# Mutating a minibinder against a Bacteroides transferase

This site on a Bacteroides transferase poses a mixed chemical problem: oily side chains lie across strands and loops, among polar and positively charged ones. A binder must cover the oily patches without stranding polar groups away from water.

Target sequence: MGIPIIGDNCDIHPSAVIHLCHDAYVGNNTTVGNALFEGVTEVGPYSKLDNHVHFAHNCKCGENCFITACSLLMGSTTLDNNVWLAPNAVTLNGVHVHDDGFVGAISFANKEVFEGEVVAGIPARVLRKIT

Starting binder: SWYDYYTEQFKELLKEVDKIAKENGISKSTLKEVKNLIRKIIKELKEKKITIEELVKKYKKIVKKLQ

A model of the two together, with the target as the first chain:
């Protein structure tokens, strides 16, 4: 298990309520927001935040997520495992993206994304489900 | 064209924005602002007077007002 790798010019408060798990990666110019109240902000094992990501307060992602360039996760977004957010994807506050979910580029996920769903658009709609 | 694609996306957002605003407790004044922004971006797309970089910035401005 490796220590997390953090890129340059990141805004990450050194806090007990921000959890960067083993083998996590945070790209350059990325924000990992401090948790509000009694929650945590967590980037799970082997998950990668690309450059210019905003991973807002109280957001959590599981294992093996890929959050690509310029994605914006609004507060308390939950990503499960193996989730992919394409460039400039946005999740609304409190959205839950289940295992193997995919949010397309320049797409606004304002509702729950169920396991294996591929969503895209503004607002995002289900395009298909990986079976 | 990508202009046509995003024109249809923002038309769809305009149809949905009342529901999104109600679900997220967005004020009537903010909702009016958001609708005006959406209508403006639709016009710019139809006239092809917007770059993809400007579109992305405006899309993010709109959706940030819905949180």
């Amino acid at each position: 298990m490796g220590i997390p790798i953090i890129g340059d010019n990141c805004d990450i408060h050194p806090s007990a309520v921000i959890h960067l798990c083993h083998d996590a990666y945070v790209g350059n110019n990325t924000t990992v927001g401090n948790a509000l109240f009694e929650g945590v902000t967590e980037v799970g094992p082997y998950s990668k935040l690309d450059n210019h990501v905003h991973f807002a307060h109280n957001c959590k992602c599981g294992e093996n997520c890929f959050i690509t360039a310029c994605s914006l996760l609004m507060g308390s977004t939950t990503l499960d495992n193996n989730v992919w957010l394409a460039p400039n994807a946005v999740t609304l506050n409190g959205v839950h993206v289940h295992d193997d979910g995919f949010v397309g580029a320049i797409s606004f996920a304002n509702k729950e994304v169920f396991e294996g769903e591929v969503v895209a658009g503004i607002p995002a709609r289900v395009l298909r489900k990986i079976t | 064209s990508w202009y046509d694609y995003y024109t249809e996306q923002f038309k769809e957002l305009l149809k949905e924005v009342d529901k999104i605003a109600k679900e997220n407790g967005i004020s009537k004044s903010t909702l009016k602002e958001v609708k005006n922004l959406i209508r403006k971006i639709i016009k710019e797309l139809k006239e092809k007077k917007i770059t993809i970089e400007e579109l992305v910035k405006k899309y993010k401005k709109i959706v940030k007002k819905l949180q």

All structures and binding changes here come from computation, not experiment. Each candidate mutates the incumbent, the best binder so far, and is compared with it.

## E16Q, Y59F and L66N

Problem: What follows from making E16Q, Y59F and L66N together?

Solution: Predicted affinity decreases sharply, and no reliable complex emerges. Binder E16 paired with target R125, Y59 hydrogen-bonded to the backbone of target N88 and S107, and L66 rested on target F108. A charge, a hydroxyl and an oily side chain go at once, so none can be singled out.

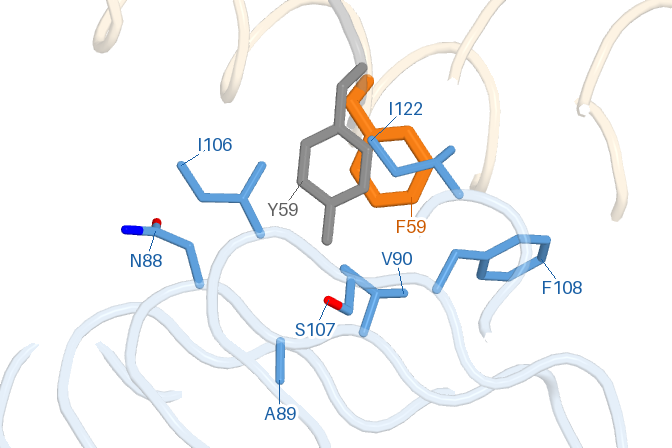
Y59F near target N88, I106 and S107, with the old side chain gray, the new one orange and the target blue. In every panel, a dashed line is a polar contact in that particular model; the text counts only contacts that most of the models share.

## I52L

Problem: Does I52L, in the third helix, matter?

Solution: It is predicted to be neutral. Either isomer only grazes target I106, so moving the branch probably changes little.

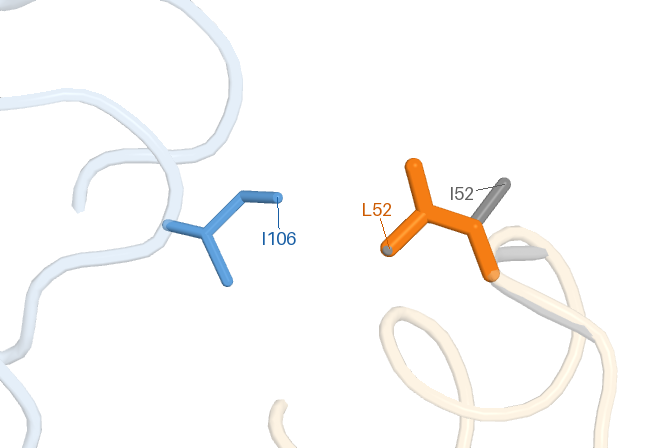
I52L beside target I106.

## Q9H and N24W

Problem: How does the first helix take Q9H with N24W?

Solution: The pair is predicted to be very harmful, leaving the binder's placement uncertain. Binder Q9 hydrogen-bonded to the backbone of target I122, while N24 brushed target L92. Either new ring might fit poorly where a small amide sat.

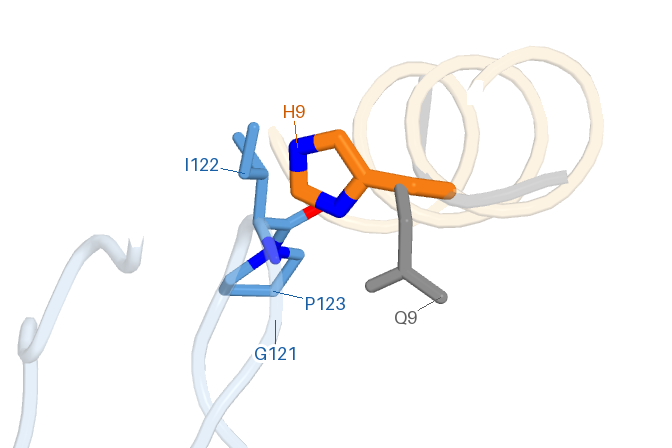
Q9H, overlaid on the earlier pose, near target G121, I122 and P123.

## K19E

Problem: What does the charge reversal K19E do?

Solution: Predicted affinity decreases. Binder K19 lay near the like-charged target K111, but glutamate forms no lasting contact in its place. The contacts do not explain the loss.

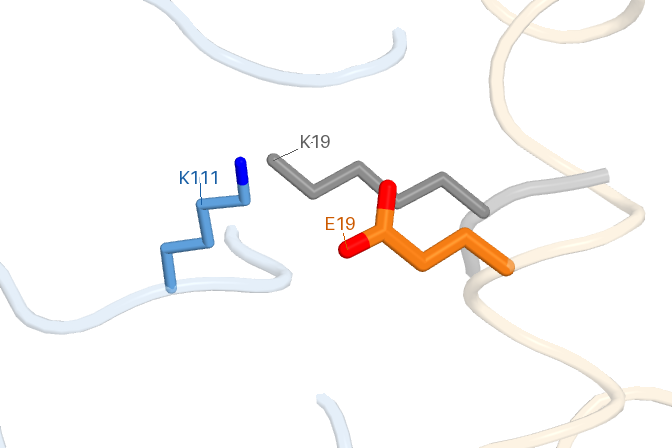
K19E and target K111.

## Y6Q

Problem: What is the effect of Y6Q?

Solution: It is predicted to be highly deleterious, with no dependable binding arrangement. Binder Y6 lay against target I106 and I122, and a polar amide probably covers these isoleucines less well than a broad ring.

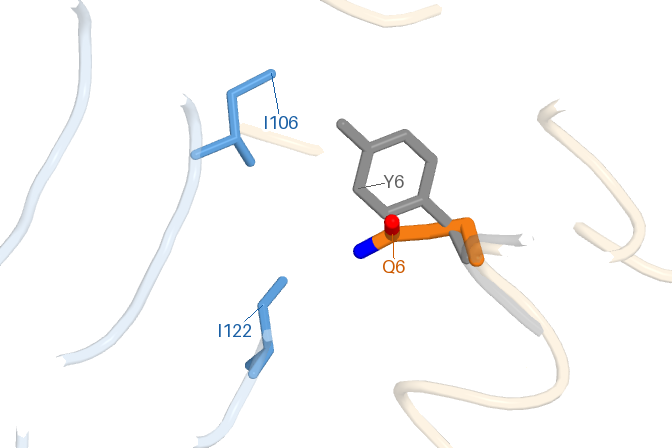
Y6Q, overlaid on the earlier pose, with target I106 and I122.

## Q67Y

Problem: What happens with Q67Y at the binder's tip?

Solution: The candidate is predicted to bind far more weakly, and its position becomes unclear. Binder Q67 leaned on target M74. Tyrosine may be too bulky or rigid to copy that fit.

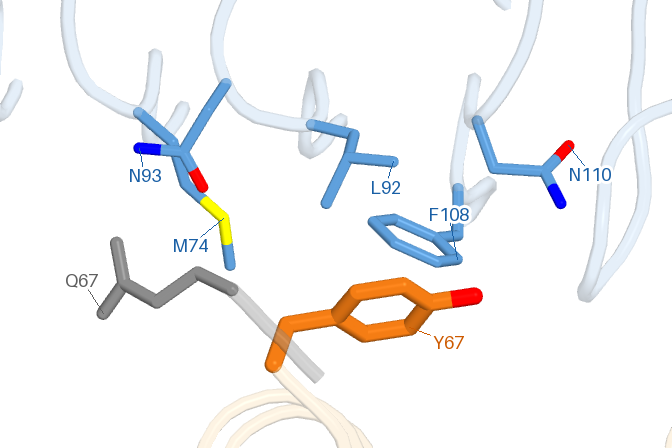
Q67Y near target M74, L92 and F108.

## N24Q and V56A

Problem: How does N24Q fare alongside V56A?

Solution: Predicted affinity increases, and this candidate becomes the incumbent. Where binder N24 brushed target L92, the longer Q24 settles against it and hydrogen-bonds to target N93. Binder A56 keeps valine's contacts with target N88 and I106, while Y59 and K60 adjust theirs. Extra reach, reduced bulk or both could be responsible.

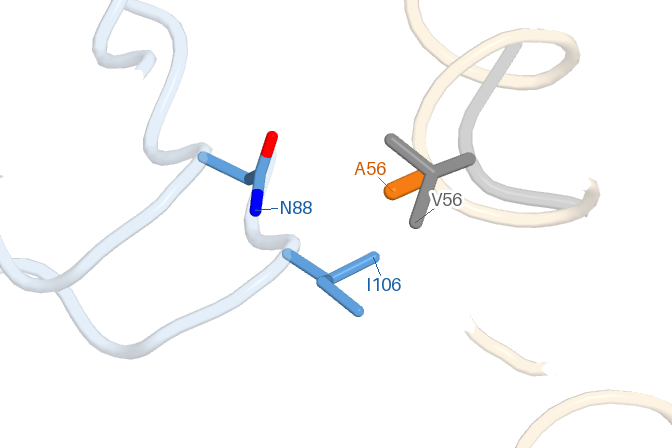
V56A beside target N88 and I106.

## A56L and Q67N

Problem: What comes of combining A56L and Q67N?

Solution: Predicted affinity decreases steeply, and no convincing complex forms. Leucine may crowd target N88 and I106, where alanine fitted, and asparagine may fall short of target M74.

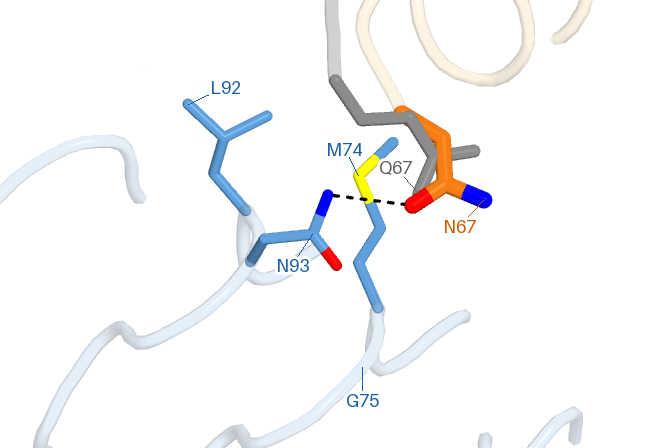
Q67N near target M74, L92 and N93.

## E16M, A56L and L66I

Problem: How do E16M, A56L and L66I perform?

Solution: They are predicted to be strongly harmful, with no trustworthy pose. Methionine cannot pair with target R125 as glutamate could, and isoleucine reshapes the side chain that met target F108. A56L recurs, which suggests crowding without proving it.

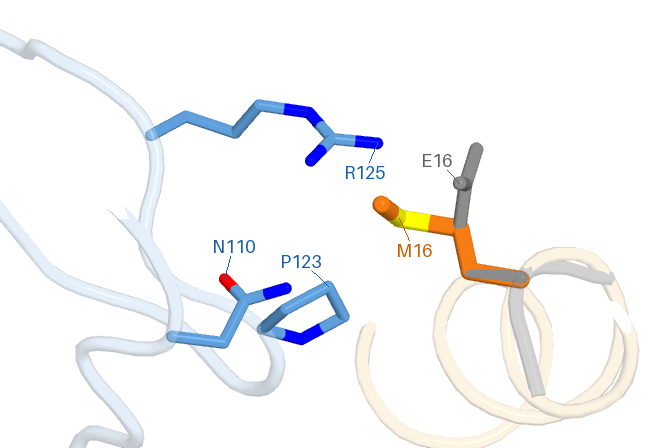
E16M, overlaid on the earlier pose, near target P123 and R125.

## V63Q and Q67S

Problem: What results from V63Q plus Q67S?

Solution: The candidate is predicted to bind much more weakly, in no well-defined position. Binder V63 sat on target V90 and F108, an oily spot that may disfavor an amide. Serine also offers target M74 less surface than Q67 did.

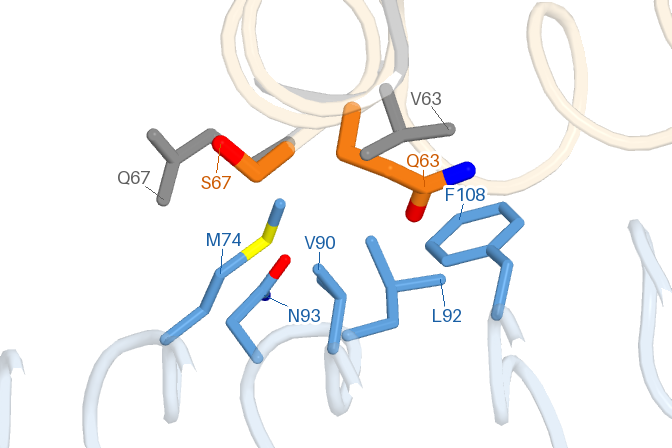
V63Q and Q67S, overlaid on the earlier pose, near target M74, V90 and F108.

## Q24K and K64P

Problem: Where do Q24K and K64P lead?

Solution: Predicted affinity decreases greatly, and the docking becomes uncertain. Lysine replaces the amide that bonded to target N93. Proline removes the long chain lying on target L72 and may also distort the third helix.

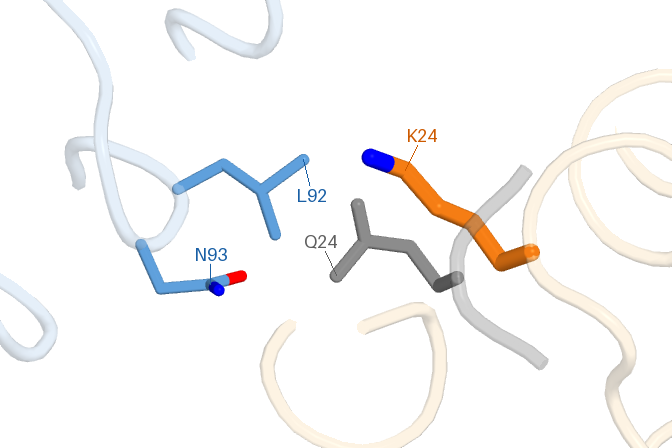
Q24K beside target L92 and N93.

## E12N

Problem: What does E12N change?

Solution: It is predicted to be beneficial and joins the incumbent. Binder E12 paired with target R125 in the starting design, but by now it only skims target I122 and P123, as does asparagine. These contacts leave the gain unexplained.

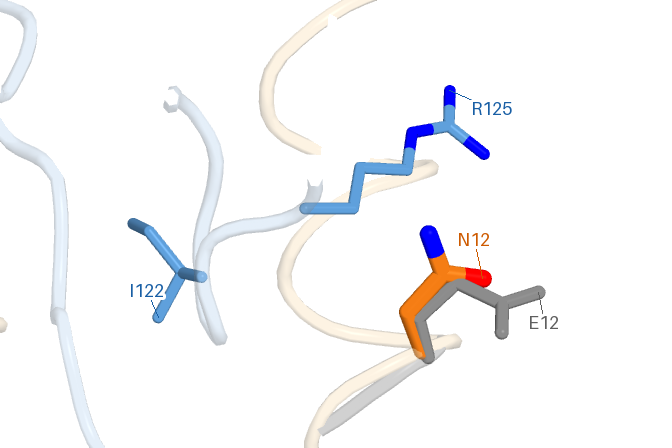
E12N near target I122 and R125.

## K64R

Problem: Does K64R make a difference?

Solution: It is predicted to be harmless but no better, so it is not kept. Both long, positive side chains lie on target L72, apparently doing the same job.

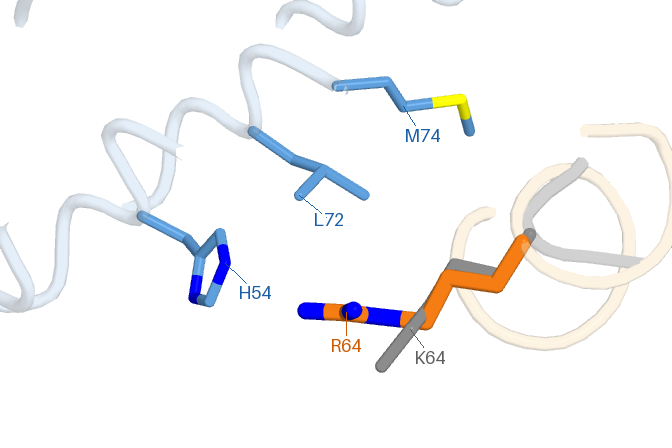
K64R near target H54, L72 and M74.

## E16F, V63F and K64L

Problem: What do the oily replacements E16F, V63F and K64L bring?

Solution: Together they are predicted to be severely deleterious. Binder F16 adds target F108 and I122 to glutamate's contact with P123, while F63 and L64 keep their predecessors' partners. However, binder Y6, Q9 and L13 lose packing against target I122, G121 and P123, respectively. The added bulk may lever the first helix out of place.

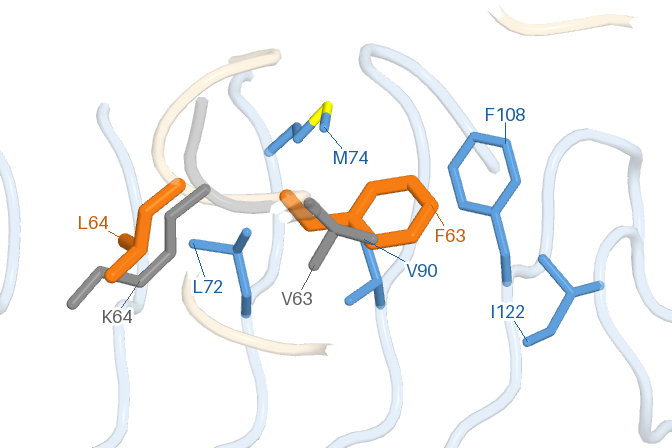
V63F and K64L near target L72, V90 and F108, with the old binder overlaid on the new pose.

## Y6F, I52F and A56F

Problem: How does the site respond to Y6F, I52F and A56F?

Solution: The candidate is predicted to bind far more weakly, without a credible pose. All three original residues touched target I106. Two additional rings may overfill that region, although the lost tyrosine hydroxyl could also matter.

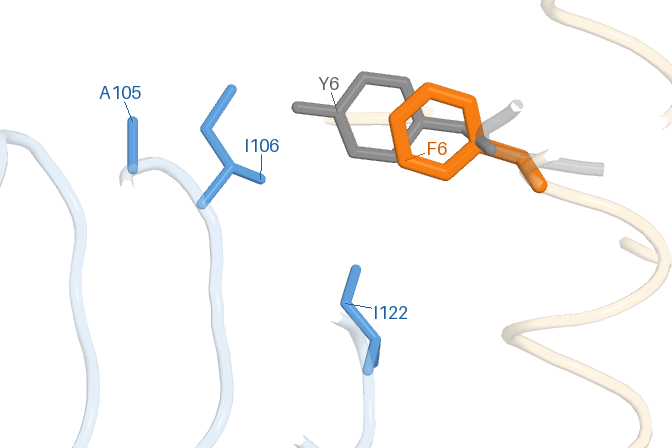
Y6F near target A105, I106 and I122.

## Q9N, Y59L and K64R

Problem: What is the outcome of Q9N, Y59L and K64R?

Solution: They are predicted to be helpful, and all three enter the incumbent. Binder N9 retains the backbone bond to target I122. Binder L59 gives up tyrosine's hydrogen bonds but still packs against target V90, I106 and I122. Binder R64 and V63 now reach target M74, and L13 meets target F108, perhaps reflecting closer seating. K64R alone was neutral, so the gain probably needs at least one of the other mutations.

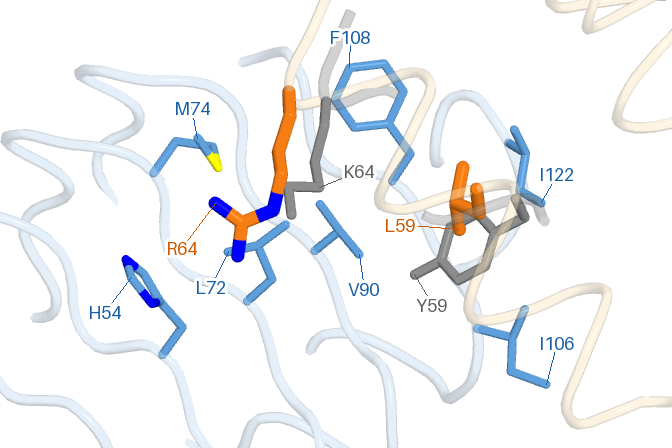
Y59L and K64R among target L72, M74, V90, I106 and I122.

## K48R and V63A

Problem: What happens when K48R accompanies V63A?

Solution: Predicted affinity is about unchanged, and the incumbent stays. Binder position 48 has no lasting target contact either way. Binder A63 keeps target F108 but loses M74 and V90; new contacts from binder L59 to target S107 and F108 may compensate.

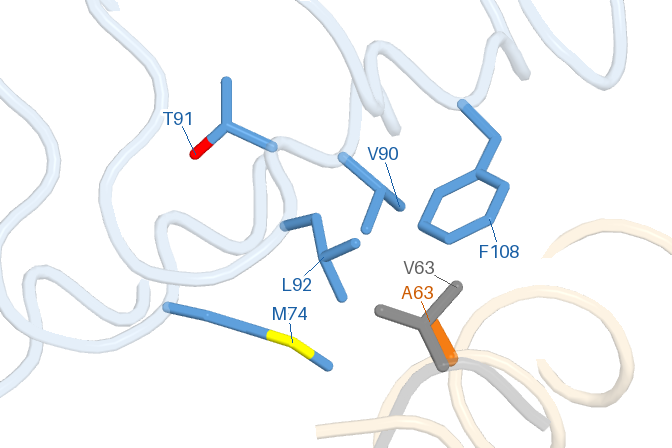
V63A near target M74, V90 and F108.

## K11E, E44L and V63A

Problem: And if V63A comes with K11E and E44L?

Solution: The set is predicted to be neutral and is not adopted. Binder positions 11 and 44 make no persistent target contact before or after. Alanine again retains only target F108, suggesting that a smaller nonpolar residue suffices here.

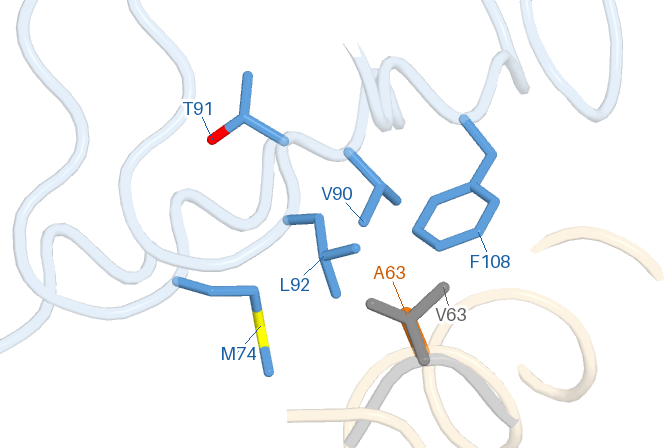
V63A with target M74, V90, L92 and F108.

## The resulting design

The best design carries Q9N, E12N, N24Q, V56A, Y59L and K64R. It is predicted to bind far more tightly than the starting binder, with a confidently modelled interface.

Final binder: SWYDYYTENFKNLLKEVDKIAKEQGISKSTLKEVKNLIRKIIKELKEKKITIEELAKKLKKIVRKLQ

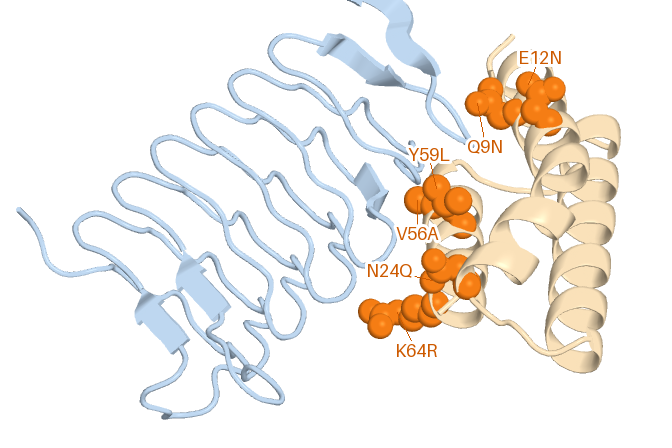
The final complex, with the target pale blue, the binder pale orange and the mutated side chains as orange spheres.

## What this target wants

The predictions favor closely fitted nonpolar cover. Binder Y6, F10, L13 and L59 gather around target I106 and I122, while V63 and L66 meet target F108. Small residues suit binder positions 56 and 63, and a long lysine or arginine at 64 lies along target L72.

Polar partners complete the modelled interface: binder N9 bonds to the backbone of target I122, E16 pairs with target R125, Q24 bonds to target N93, and K60 bonds to target N88 and the backbone of C70. Binder Q67 rests on target M74.

The predictions argue most directly against Y6Q, Q67Y and K19E, each tested alone. Combined mutations also caution, less conclusively, against bulk at binder positions 56 and 63, a polar residue at 63, proline at 64 and removing the acid at 16.